# Minibinder design against a Nocardioides oxidase family protein

The target was a pyridoxamine 5'-phosphate oxidase family protein from Nocardioides.

Target sequence: MNADERWFQGHLRELDEAECWELLRSCEVGRVAYVDARGPMVVPVTFVAEDASLLFRVSAYSELARHLPGAEAALEVDDIDYFTRSGWSVVLRGPIEVVPSDELPPVDARPTPWPEGQRSLYLRLTAALVTGRRLLEA

Starting binder sequence: GKTLEEVMEEHRKKMIKAAQELYKELKKENDADDPEALKKISKSVLDLIVEFFEGYMDVPEEYVQNNS

All structures and outcomes here were computed, and none has been tested experimentally.

## Both helices against the target's strands

The first design mutated the binder with L4→Y and V45→R. In helix 1, L4 had rested against target Y82 and R85, while V45 in helix 2 had touched target V35 and P40. The pair was predicted to bind far worse than the starting design, which was kept. No reliable pose emerged. A long, charged arginine may have suited the nonpolar V35/P40 patch poorly, but either mutation could have been responsible.

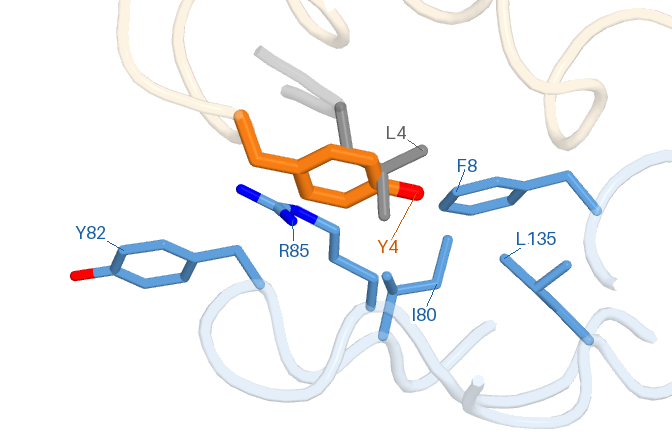
L4→Y near target I80, Y82 and R85, with the old side chain gray, the new one orange and target residues blue. Only one of the repeated predictions is pictured each time, with dashes for its possible hydrogen bonds; only those that persist from model to model count as bonds in the text.

Next came A32→P and F53→Q. The binder's loop residue A32 had no consistent target contact, and F53 in helix 2 had covered target A33, A74, E76 and V91. Predicted affinity went up, making this the best design so far. P32 now met target A37, while Q53 kept only E76 and V91. Binder L38 and V50 also reached target D36 and V91, respectively. Proline may have steadied the loop, though its effect could not be separated from the glutamine's.

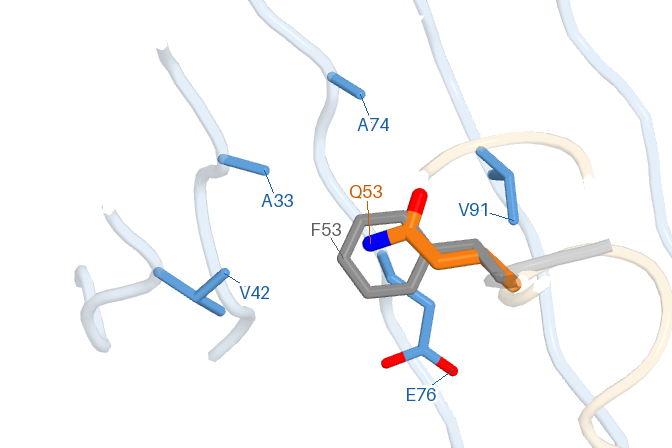
F53→Q near target A33, A74, E76 and V91.

The following design paired L46→F with E54→Q, both in helix 2. L46 had nestled against target A33, E72 and A73, and E54 had hydrogen-bonded to target T131 and, through a backbone bond, R133. By the model's reckoning, this was a far weaker binder than the best design so far, and it was dropped. Its placement was uncertain. The ring may have been too bulky for the leucine's site, although removing the charge at 54 could also have mattered.

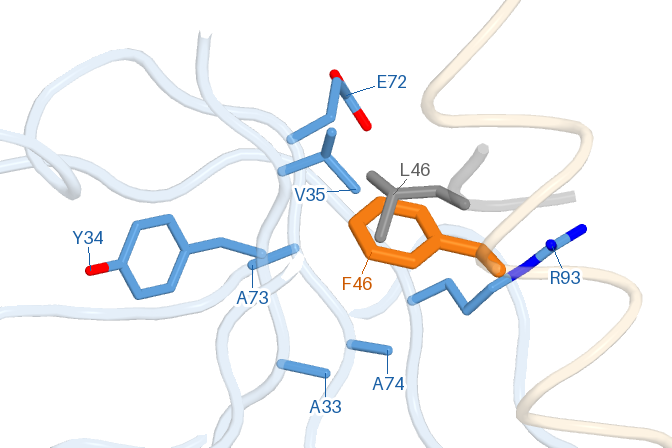
L46→F near target A33, E72, A73 and R93.

K43→I and D47→M changed the binder opposite target R93, which K43 had only grazed and D47 had held in a salt bridge. Together they sharply reduced predicted binding and were discarded. The model could not place this binder with confidence. Losing the charge pair was a plausible cause, since methionine cannot balance an arginine, but it was not tested alone.

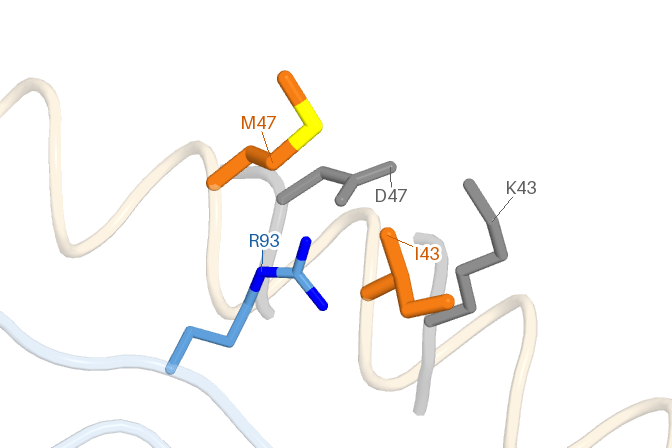
D47→M and K43→I beside target R93.

Another design combined V45→I with Y63→W. V45 had lain against target V35 and P40, and Y63, late in helix 2, had touched target R85 and made a backbone hydrogen bond to it. According to the prediction, it bound far worse than the best design so far and was set aside. Both new side chains kept their neighbours, but the backbone bond disappeared and binder K43 sat near the like-charged target R93. These modest shifts did not clearly explain so large a drop.

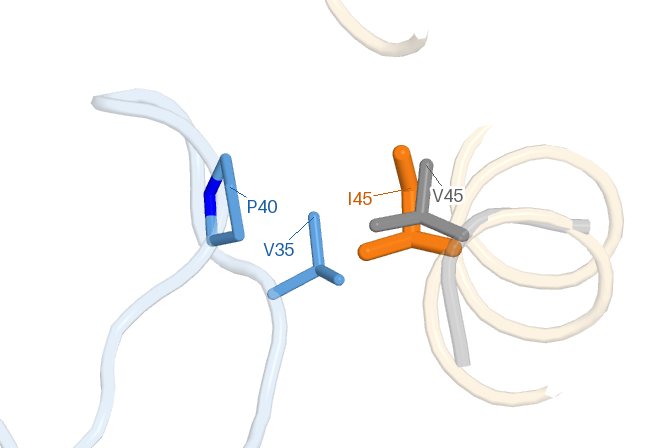
V45→I against target V35 and P40.

## Helix 2 and the surface around target D78 and I80

Y56→K replaced a helix 2 tyrosine that had leaned on target D78 and I80. Predicted affinity rose, and the mutation joined the best design so far. K56 formed salt bridges with target E76 and D78, while binder E54 lost its backbone bond to target R133. The lysine was the only mutation, and its positive charge probably complemented the acidic pair better than an uncharged ring had.

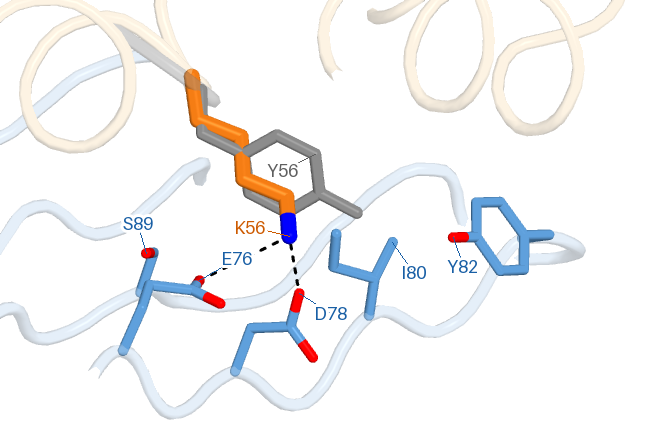
Y56→K near target E76, D78 and I80.

A19→I and V59→I were then tried together. A19 in helix 1 had touched target P40, whereas V59 in helix 2 had no regular partner. The model rated this a much weaker binder than the best design so far, so neither was kept. There was no dependable pose to inspect. Isoleucine may have crowded P40 where alanine had fitted, though a contribution from position 59 remained possible.

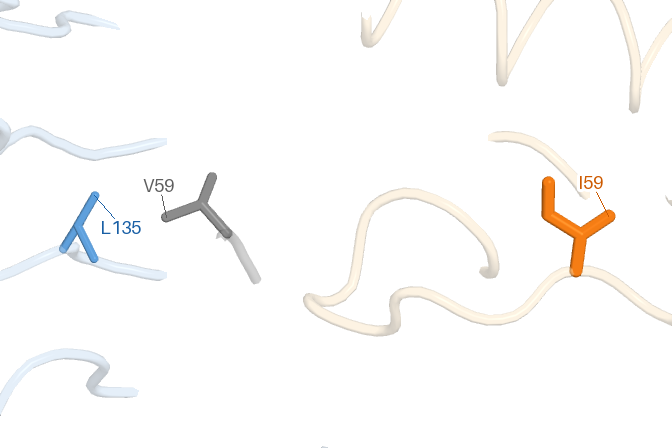
V59→I near target L135, with the variant laid onto the earlier design's pose.

M57→L and N66→E followed in helix 2. M57 had contacted target I80, W88, S89 and R133, and N66 had just brushed target R85. The pair left predicted binding about as it was and was not adopted. L57 kept those partners and added target L12 and R134, while E66 made no lasting contact. Leucine seemed an adequate nonpolar substitute, although its wider contacts brought no evident gain.

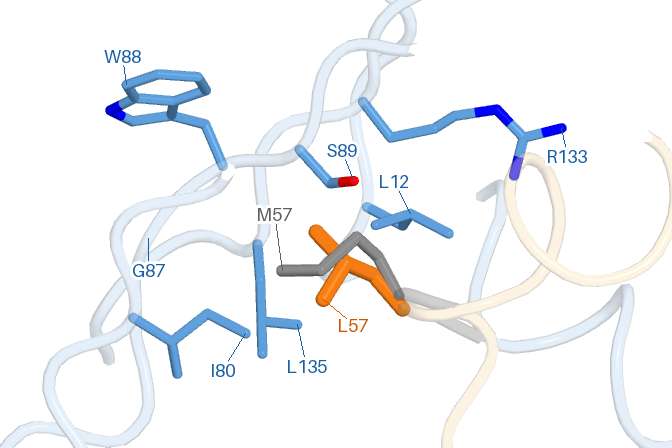
M57→L among target L12, I80, W88, S89 and R133.

## Helix 1 and the target's loops

L4→R, on its own, replaced the binder leucine lying against target Y82 and R85. It was predicted to bind worse than the best design so far and was rejected. R4 kept Y82 but lost R85, and binder E5, M8 and Q53 lost their respective contacts with target Y82, I80 and V91. Repulsion from R85 may have displaced this end of the helix.

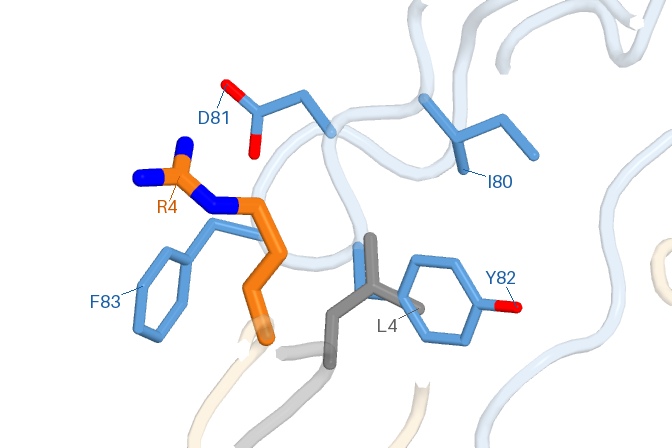
L4→R near target I80, D81, Y82 and F83, with the old binder laid onto the new pose.

Y23→G removed a helix 1 ring that had spread across target V35, R38, G39 and P40, with a hydrogen bond to the backbone of target A37. Predicted affinity fell steeply, and the tyrosine stayed. No trustworthy pose remained. Glycine offered nothing to cover this surface and may also have loosened the helix.

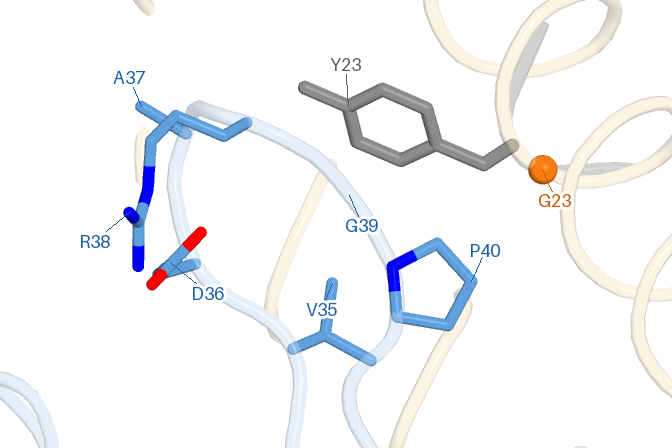
Y23→G near target V35 through P40, with the variant laid onto the earlier design's pose.

Y23→F revisited that position, together with P60→M in helix 2, where the proline had no stable target contact. The model judged the pair a stronger binder, and it became the best design so far. F23 kept the ring's packing without the hydrogen bond. M60 reached target I80, R85, S86 and L135, and neighbouring binder E61 now met target L12 and L135. Methionine may have filled empty space and improved the helix by replacing proline, but neither mutation was isolated.

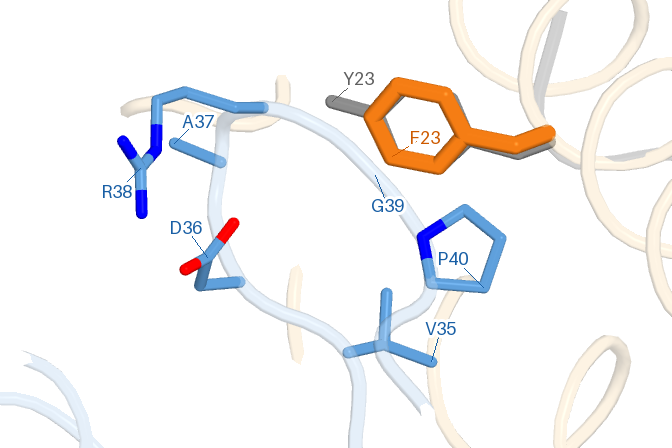
Y23→F against target V35, R38, G39 and P40.

The next design carried F23→W and Q53→L. F23 had covered target V35, R38, G39 and P40, and Q53 had by then touched only target E76. The mutations made no real difference to predicted binding and were not kept. W23 traded V35 for target A37, and L53 added target V91. The loop apparently accepted a larger ring.

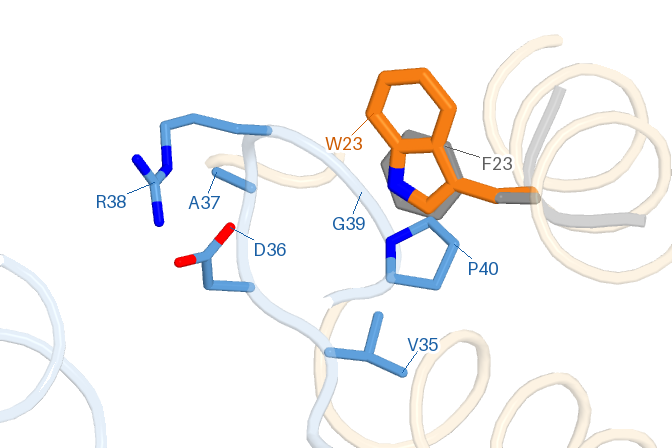
F23→W beside target V35 through P40.

Q20→H and N67→Q came next. Q20 in helix 1 had touched target P40, and N67, in the binder's tail, had made a backbone hydrogen bond to target R85. Binding was predicted to be no different from the best design so far, which stood. H20 still met P40, while Q67 only skimmed R85, suggesting that the tail's bond was dispensable.

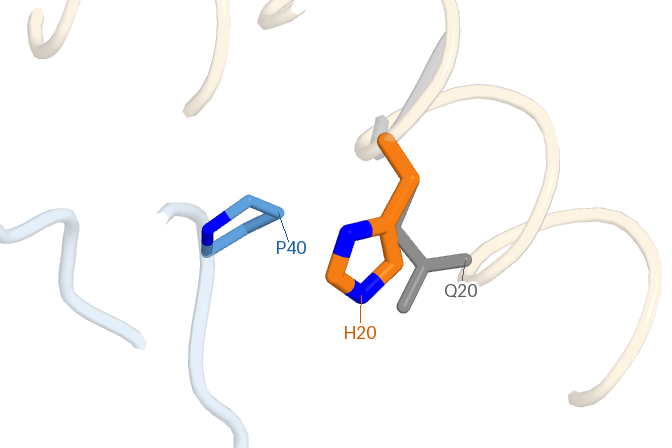
Q20→H beside target P40.

## Helix 2 from target E76 to L135

Q53→I was paired with E61→K. Q53 had rested on target E76, and E61 on target L12 and L135. Predicted affinity stayed level, and neither mutation was carried forward. I53 added target V91, and K61 retained both leucines. Glutamate and lysine each have a nonpolar stem, which may have mattered more here than the charge at the tip.

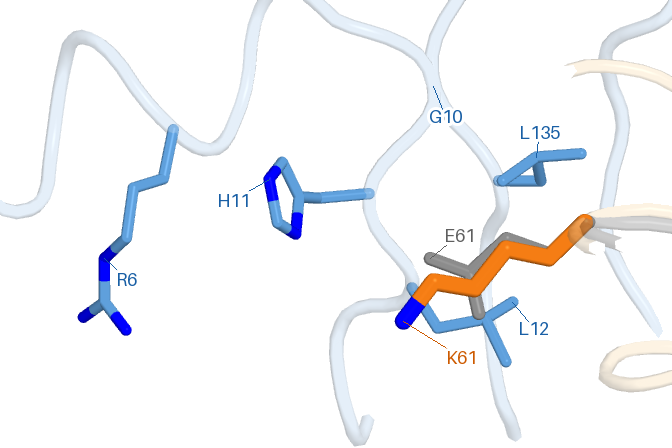
E61→K near target L12 and L135.

E54→S and E61→T shortened two binder side chains. E54 had hydrogen-bonded to target T131 and had regained its backbone bond to target R133, while E61 had touched target L12 and L135. By the model's estimate, this binder was as good as the best design so far, without replacing it. S54 kept only the backbone bond, and T61 only L135. Neither glutamate appeared essential.

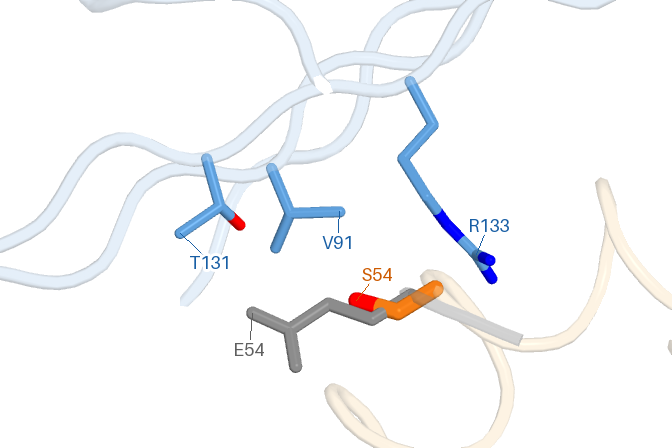
E54→S near target V91, T131 and R133.

Q53→R alone changed the binder residue resting on target E76. It left predicted binding essentially unchanged, so glutamine remained. R53 formed a salt bridge with E76 and hydrogen bonds to the backbone of target R31 and A74. The cost of pulling a flexible, charged side chain out of water may have offset these bonds.

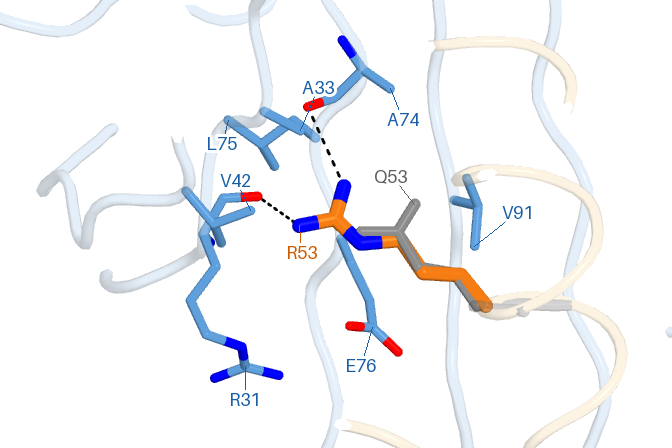
Q53→R near target R31, A74 and E76.

E61→R reversed the charge of the binder residue against target L12 and L135, with no other mutation. The prediction put it level with the best design so far, and it was not retained. R61 touched both leucines, supporting the inference that charge mattered little there.

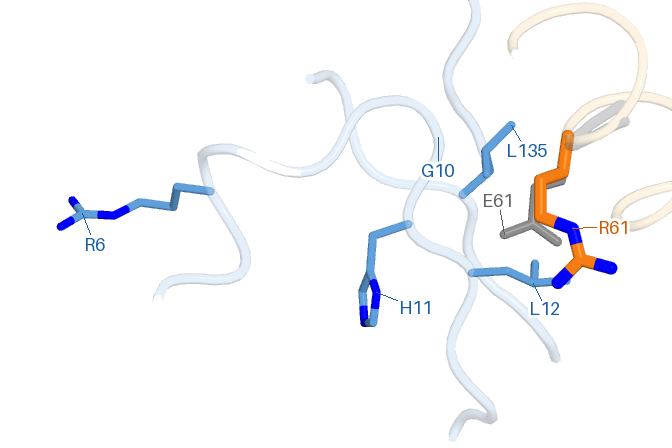
E61→R near target L12 and L135.

D58→S replaced a binder aspartate that had formed a salt bridge with target R133. Predicted affinity held steady, and the aspartate was kept. S58 hydrogen-bonded to the same arginine, so a neutral polar partner seemed sufficient.

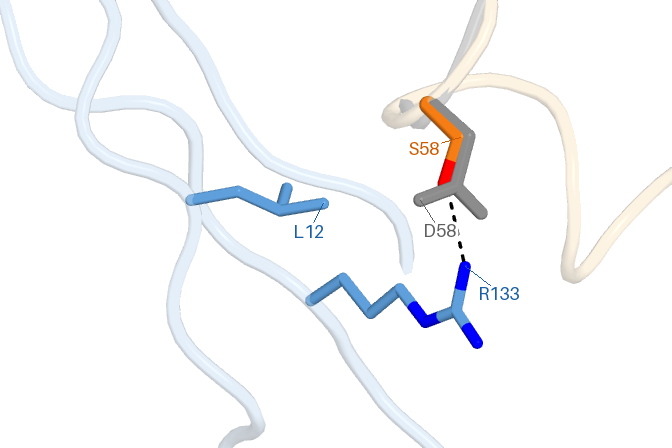
D58→S near target L12 and R133.

## The target's V35–P40 stretch and E76

F23→Y was combined with Q53→W. F23 had lain over target V35, R38, G39 and P40, and Q53 against target E76. The model rated this binder about equal to the best design so far, and it was not adopted. Y23 restored the hydrogen bond to the backbone of target A37. W53 spread over target R31, A33, A74, L75, E76 and V91 and hydrogen-bonded to E76. Binder K56, however, now sat near the like-charged target R31, which may have offset the added packing.

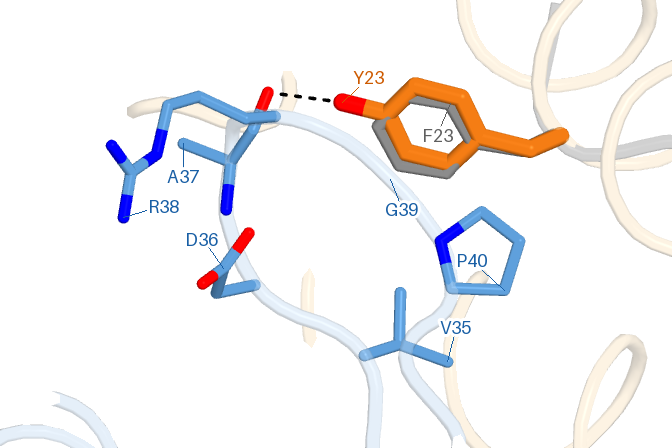
F23→Y against target V35 through P40.

## The whole interface

The best design overall carried Y23→F, A32→P, F53→Q, Y56→K and P60→M. It had a confidently modelled interface and was predicted to bind far better than the starting design.

Final binder sequence: GKTLEEVMEEHRKKMIKAAQELFKELKKENDPDDPEALKKISKSVLDLIVEFQEGKMDVMEEYVQNNS

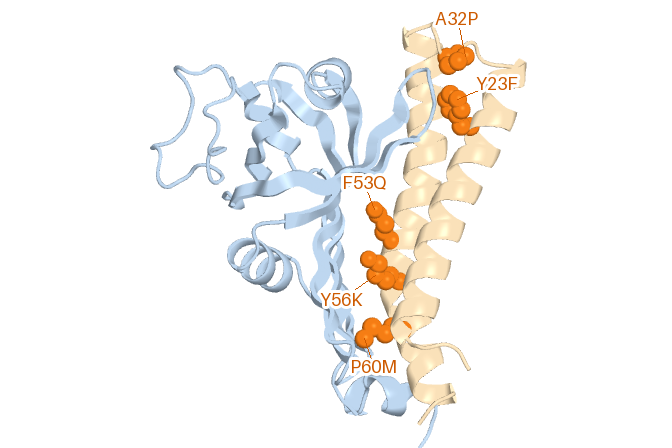
The whole final complex, with the target pale blue, the binder pale orange and side chains that differ from the start as orange spheres.

The predictions favored an aromatic ring at binder position 23 over target V35 and R38–P40, lysine at 56 facing target E76 and D78, and leucine at 4 against target Y82 and R85. Single mutations supported these choices and argued against glycine at 23 and arginine at 4.

Evidence from paired mutations was less certain. It favored proline at binder position 32 beside target A37, methionine at 60 near target I80 and L135, and retaining D47 opposite target R93. It also cautioned against enlarging binder A19, V45 or L46, which fitted against the target surface around A33, V35 and P40.

Elsewhere the model was permissive. Binder position 57 accepted methionine or leucine, 54 and 58 accepted serine, and 53 and 61 took varied side chains. Extra contacts at 53 and 57 did not by themselves mean stronger predicted binding.